Designing a minibinder against Csm2

The target is the type III-A CRISPR-associated protein Csm2 from Thermotogaceae, possibly a single domain of it: MINLQEIKGLQKLSDWDVSKMIGFSENVAKGIISKRITITQIRRFHSHITKIWSRYSMNRSSYLKDSGRFKREILDEIIFVKAFLAYQTGRQEELKDLQDVLSEAIDKIKDHQDFEFFKKFYDSIIAYFKYYEQMPSEHYENLQKGGRGR

The starting design is a minibinder of 73 residues: QTAREKALEIIDEIMKNRGFSDSEREKLMKLFKKVFEEGEEGDDDDEFDEKLFLLFKYILNGGDVDEVIKLLQ

In silico complex, binder last:
Amino acid sequence: MINLQEIKGLQKLSDWDVSKMIGFSENVAKGIISKRITITQIRRFHSHITKIWSRYSMNRSSYLKDSGRFKREILDEIIFVKAFLAYQTGRQEELKDLQDVLSEAIDKIKDHQDFEFFKKFYDSIIAYFKYYEQMPSEHYENLQKGGRGR
Amino acid sequence: QTAREKALEIIDEIMKNRGFSDSEREKLMKLFKKVFEEGEEGDDDDEFDEKLFLLFKYILNGGDVDEVIKLLQ
């Protein structure tokens, strides 16, 4: 079980201590691996988050100057990702913890700073997932025989 | 409450905030419900995901609700 209270207790997502966020994202990624969630399942919503981020980044100056525009154009679409995630959990229960985490984080996005923090959090989860899924010994040239004794 | 009902509530709230009329929202909610039901019957959700996100973006960009219904038929 992921400790959602760490996110729920935040007033704004960007108030989260970065070191705690990174540690949390690692635990989320370990949960993804333990539940056998595939890269294909993650890719389905990953492309949408990436597209929203791209549009935000291309128009960042405008969104910084006009919070109403940010809320209408970026926040509405990231909230729609919440709807997609809620639906997907009903079909693929193994995604529940991941979708609860992302949904709680989205709920704490109040402004552009929070959205930028959300992207860092999301990217950290994906980075840890790729690390644990592929080449668990990617450092074995550096740490040959790390020792997995019983 | 089902995952579909929860998703539809989120979508309806977005439309309310964008100023869609009750009539427009009723038509759109029936359409979204149909798209979700089609996705539940299919094995491959890639087509469903594309259809769902295209519908949402078209509506948010001022698309004609009646034309959206035609496009998804």

The site is a helical surface where the target's F80, A83, F84 and Y87 form a largely hydrophobic patch, bordered by basic R44 and R91 and acidic D76 and E77. The binder covers the patch mainly with helices 1 and 3, while helix 2 reaches target Y87 and R91. Every structure and outcome here is a computed prediction, untested by experiment. Each design is made from, and compared with, the best so far, called the working design.

1. Q: What happens with D45S, in the binder's helix 3?

A: The modelled interface is about as good as before. Binder D45 lies against target R44 and forms salt bridges with R44 and R91, whereas the neutral serine only grazes R44. These charge pairs appear dispensable here, perhaps because water competes for them. The starting design remains the working design.

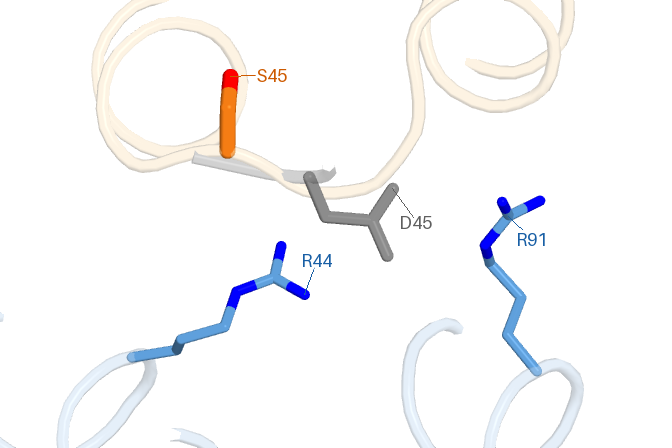
D45S near target R44 and R91, with the old side chain in gray, the new one in orange and target residues in blue. Throughout, dashed lines are the polar contacts of just the one model drawn; a bond that most other predictions lack is treated as absent in the text.

2. Q: How does the binder fare with I14L in helix 1 and K57D in helix 3?

A: The pair is predicted to be tolerated, with no clear gain. Leucine at 14 keeps contact with target D76 and I79 but loses F80. Binder K57 touches target E77 and sits near the like charge of R55; aspartate instead forms salt bridges with target K51 and R55, but faces the like charge of E77. Gains and losses may cancel, though the two replacements cannot be judged separately. Neither is kept.

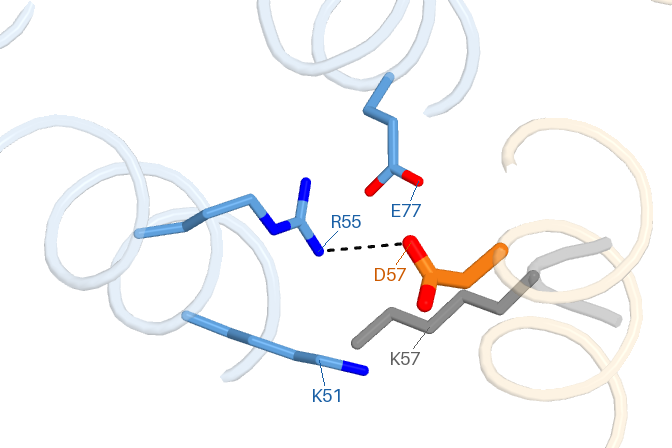
K57D with target K51, R55 and E77.

3. Q: What does E40F, in helix 2, do?

A: It is predicted to boost binding. Binder E40 rests against target Y87 and hydrogen-bonds to it through the backbone. The phenylalanine has no consistent target contact in this model, and binder F36 also loses its backbone hydrogen bond to Y87. The contacts do not explain the gain, although removing a charge from a very acidic stretch of the binder might help. E40F enters the working design.

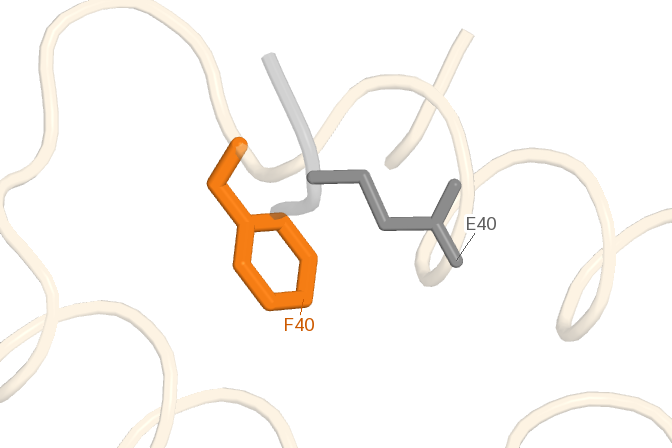
E40F, with the old binder laid onto the new pose and no target residue close enough to draw.

4. Q: What follows from F56K, in helix 3?

A: Predicted binding is essentially unchanged. Binder F56 lies against target F80. Lysine preserves that contact, presumably through its hydrocarbon stem, and adds a salt bridge with target E77 and a hydrogen bond to H48. Elsewhere, the backbone of binder G39 and F40 gains hydrogen bonds to target Y87, while binder I14, R18 and D49 lose contact with target D76, R72 and F84, respectively. The exchange seems even, and the working design retains F56.

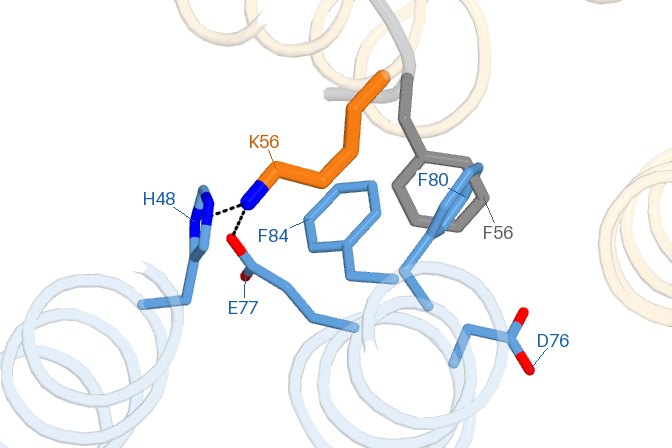
F56K with target H48, D76, E77, F80 and F84.

5. Q: And F56Y, at the same position?

A: The modelled interface deteriorates. Tyrosine still meets target F80 and also touches E77, while binder I14 loses contact with target D76. One possible reading is that tyrosine brings a polar group into the interface without the charge pairing that lysine offers. The replacement is dropped.

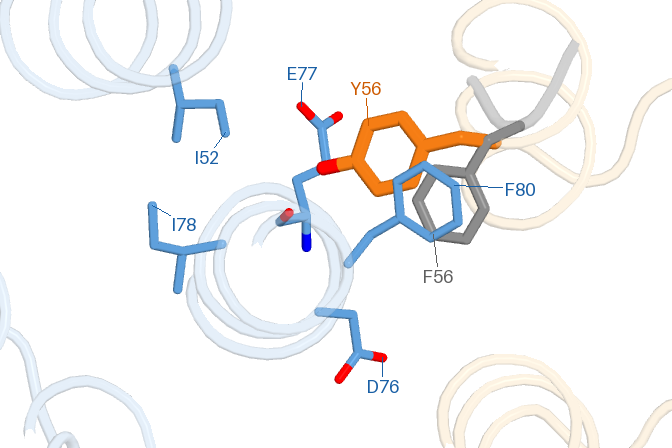
F56Y with target I52, D76, E77, I78 and F80.

6. Q: What comes of I10A in helix 1 together with F48Y in helix 3?

A: Together they are predicted to diminish binding. Binder I10 sits against target K82 and A83, whereas the small alanine just brushes I79. Binder F48 contacts target Y87, but the tyrosine finds no lasting partner. The binder shifts, and its K6, I14 and R18 lose contact with target A86, F80 and R72, respectively. Lost hydrophobic bulk, an awkward hydroxyl or both could be responsible. Neither replacement is carried forward.

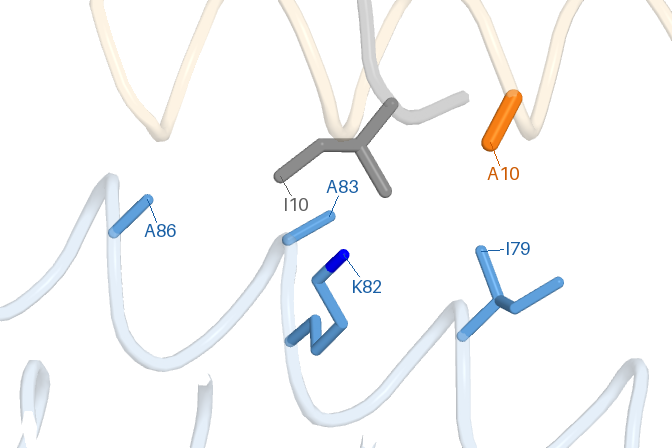
I10A with target I79, K82, A83 and A86.

7. Q: What is the effect of K6E in helix 1 with L60I in helix 3?

A: This combination is predicted to be advantageous. Glutamate at 6 keeps the lysine's contact with target A86 and adds a hydrogen bond to Q99. Binder L60 only skims target D76, and isoleucine similarly skims R72 and D76. The hydrogen bond is the most visible difference, but the credit cannot be assigned to either replacement alone. Both join E40F in the working design.

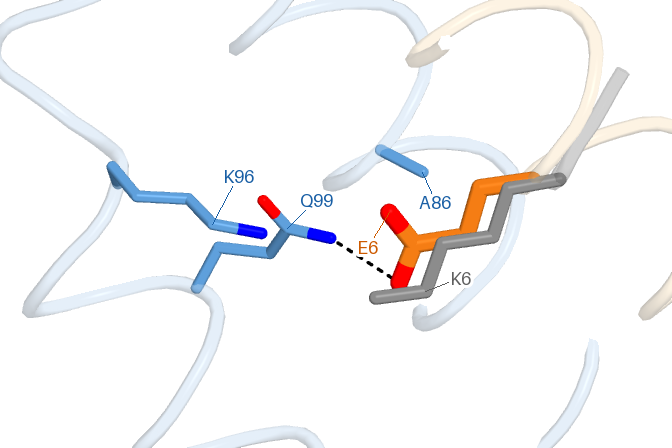
K6E with target A86, K96 and Q99.

8. Q: What does F56K do in this working design?

A: The modelled interface improves. Here binder F56 lies against target D76, E77 and F80, so an uncharged ring sits beside acidic groups. Lysine keeps contact with E77 and F80, forms a salt bridge with E77 and hydrogen-bonds to target H48, which plausibly suits this mixed surface better. The backbone of binder G39 and F40 again bonds to target Y87, although binder F53 loses target H48 and F80, and binder D49 loses F84.

The lysine makes the same contacts as in design 4, so its value seems to depend on the background, which now includes K6E and L60I. F56K is kept.

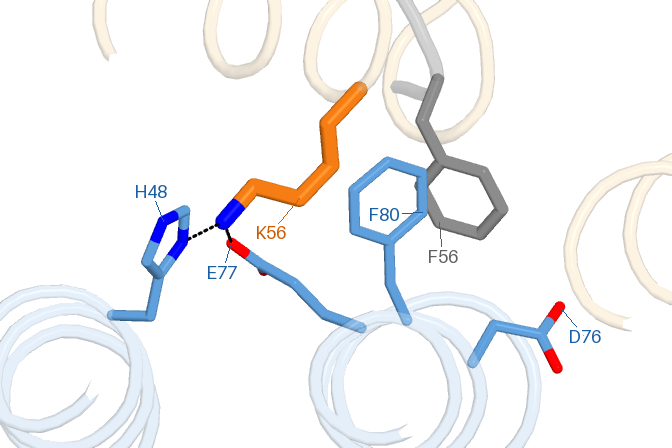
F56K with target H48, D76, E77 and F80.

9. Q: How does L52F, in helix 3, turn out?

A: The prediction is for stronger binding. Leucine and phenylalanine both contact target F80 and F84, but the larger, flat ring probably fills the space against these aromatic residues more fully. Binder I59 and I60 also gain contact with target F80, and binder D49 regains F84, while binder F32 loses F80. L52F becomes part of the working design.

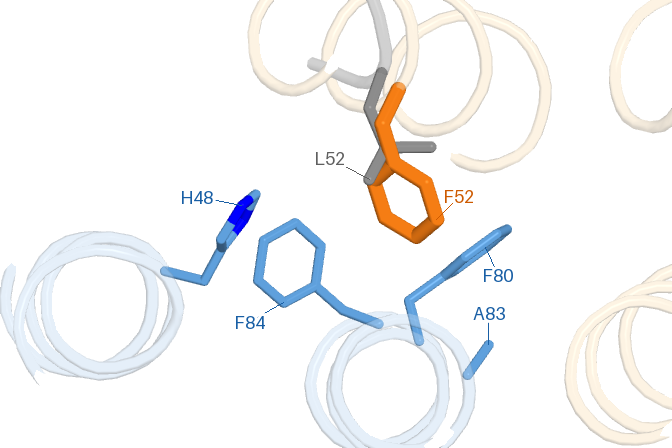
L52F with target H48, F80, A83 and F84.

10. Q: What about N61Y, just beyond binder I60?

A: It makes little difference to predicted binding. The asparagine has no regular partner on the target. Tyrosine hydrogen-bonds to target R55 and E77 and lies against R55 and E73, while binder F53 gains target H48 and K51. Extra contacts at this polar margin evidently need not bring a benefit, and the working design keeps N61.

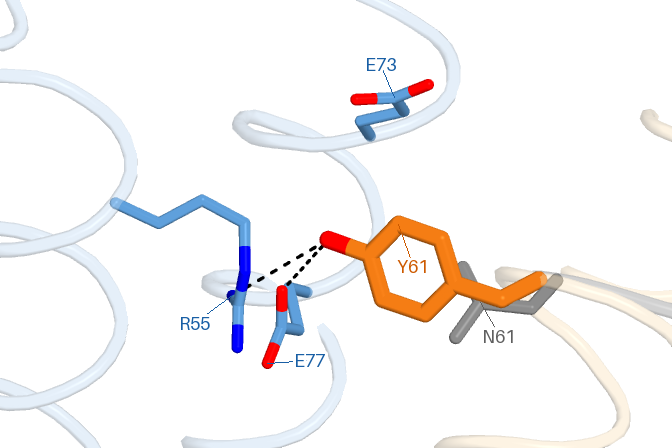
N61Y with target R55, E73 and E77.

11. Q: What happens with D49E, in helix 3?

A: The replacement is predicted to be damaging. Like aspartate, glutamate forms a salt bridge with target R44 and touches F84, and it adds a hydrogen bond to target H48. However, binder D45 loses its salt bridge with R44 as binder D46 gains one. The longer side chain may disturb the arrangement around that arginine, though design 1 suggests that losing the D45 bridge is not explanation enough. D49 stays.

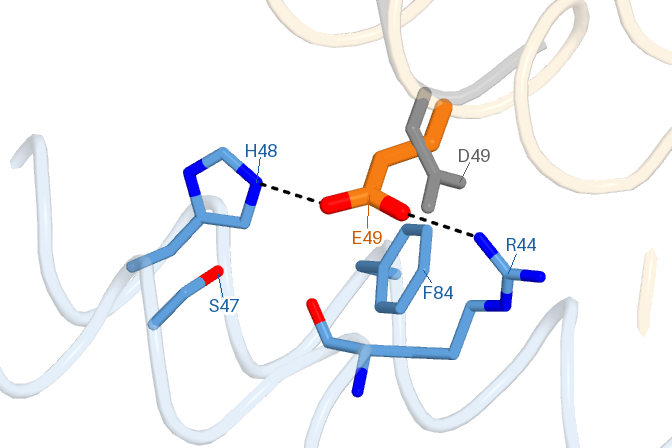
D49E with target R44, S47, H48 and F84.

12. Q: What does S21T do in the loop after helix 1?

A: It is predicted to be tolerated, without benefit. Neither serine nor threonine holds a contact with the target, so the added methyl group presumably has nothing to engage. The working design is unchanged.

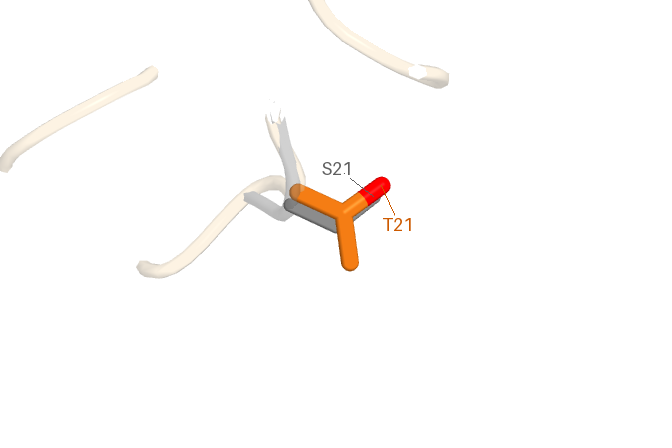
S21T, with no target residue close enough to draw.

13. Q: What is the result of F48L, in helix 3?

A: The modelled interface deteriorates sharply. Binder F48 contacts both target F84 and Y87, while leucine reaches only Y87. The binder moves on the target: its E6 loses A86 and the hydrogen bond to Q99, and its R4 slides from Y87 to A86 and G90. The phenyl ring appears to set the position of the whole binder. That fits design 6, where the pose also shifts when F48 becomes tyrosine, albeit alongside I10A. F48 is retained.

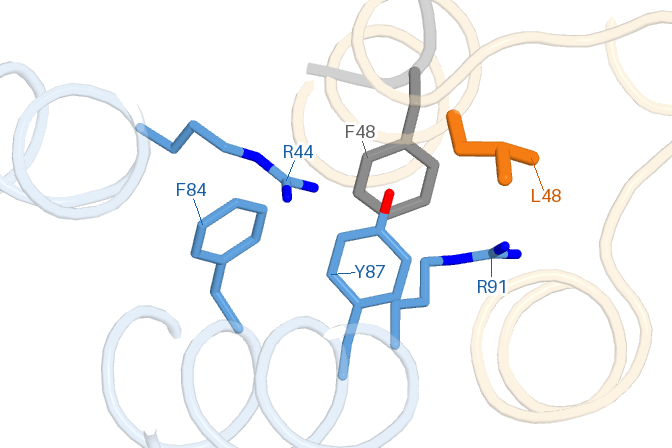
F48L with target R44, F84, Y87 and R91.

14. Q: How do D45Y and I60R, both in helix 3, fare together?

A: They are predicted to diminish binding greatly. Tyrosine at 45 gives up the salt bridges with target R44 and R91, though it lies against both, bonds to R44 through the backbone and hydrogen-bonds to Q92. Arginine at 60 abandons the isoleucine's contacts with target D76 and F80, forming a salt bridge with E77 near the like charge of R55.

Since D45S is tolerated earlier, the lost bridges alone are an unlikely cause. Tyrosine's bulk, the uncovering of target F80 or charge repulsion could each contribute. Both replacements are discarded.

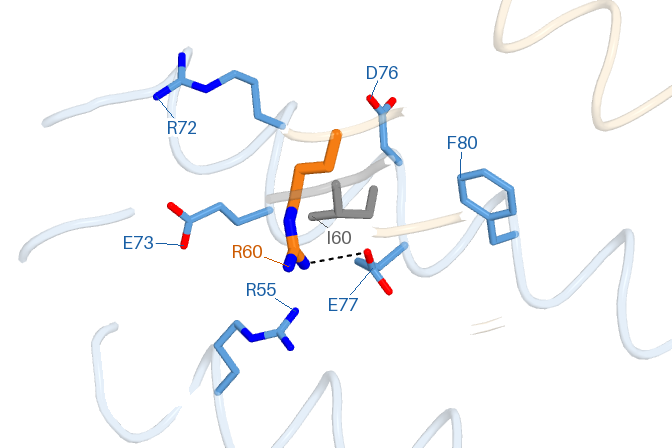
I60R with target R55, R72, E73, D76, E77 and F80.

15. Q: What follows from D49L, in helix 3?

A: Predicted binding weakens. Leucine maintains the contact with target F84 but cannot form the aspartate's salt bridge with R44, and binder R4 loses target Y87. Taken with D49E, this suggests that the position needs both a negative charge and a short reach. The working design keeps its aspartate.

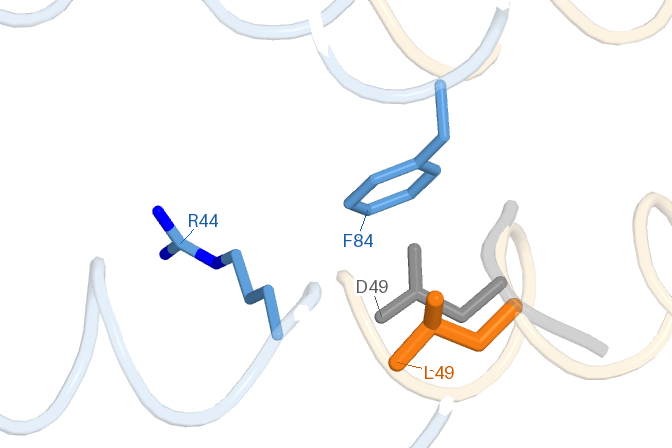
D49L with target R44 and F84.

16. Q: What does F32L, in helix 2, do?

A: The modelled interface holds roughly steady. Binder F32 makes only glancing contact with target F80, and leucine has no persistent target contact, so there is probably little to lose. The replacement is not adopted.

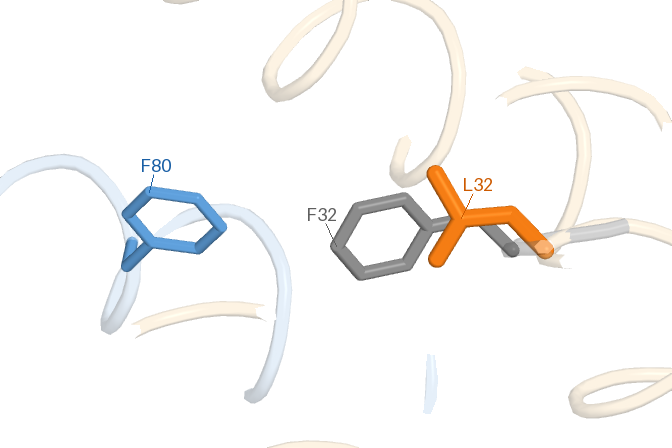
F32L with target F80.

The best design overall is design 9, which carries K6E, E40F, L52F, F56K and L60I. Its interface is confidently modelled, and it is predicted to bind far better than the starting design.

Its sequence is: QTAREEALEIIDEIMKNRGFSDSEREKLMKLFKKVFEEGFEGDDDDEFDEKFFLLKKYIINGGDVDEVIKLLQ

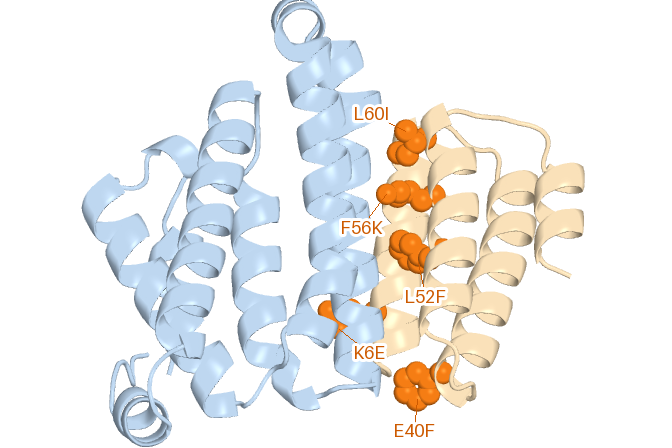
The whole final complex, with the target in pale blue, the binder in pale orange and side chains that differ from the start as orange spheres.

What, then, does this target want from a binder? The predictions favor hydrophobic cover for its central patch, with phenylalanine at binder 48 against target F84 and Y87, and at binder 52 against F80 and F84. In the final model, binder A7, I10, I11 and I14 run along the target surface from D76 to Y87, and binder I59 and I60 help cover F80. Phenylalanine is also favored at binder 40, where it finally rests against target Y87, G90 and R91, although its benefit appears before those contacts do.

Around the patch, the predictions favor well-placed charged side chains: a short aspartate at binder 49 for target R44, and lysine at binder 56 for E77 and H48. The lysine's advantage emerges only with E6 and I60 present, a pair in which the glutamate reaches target Q99. Binder R18 keeps its salt bridge with target D76, though it is never varied.

The predictions argue against leucine at binder 48, glutamate or leucine at 49, tyrosine at 56, and the pairs I10A with F48Y and D45Y with I60R. The replacements tried at 21, 32 and 61, and serine at 45, change little. Fit over the aromatic patch seems to matter more than adding polar contacts at its margin.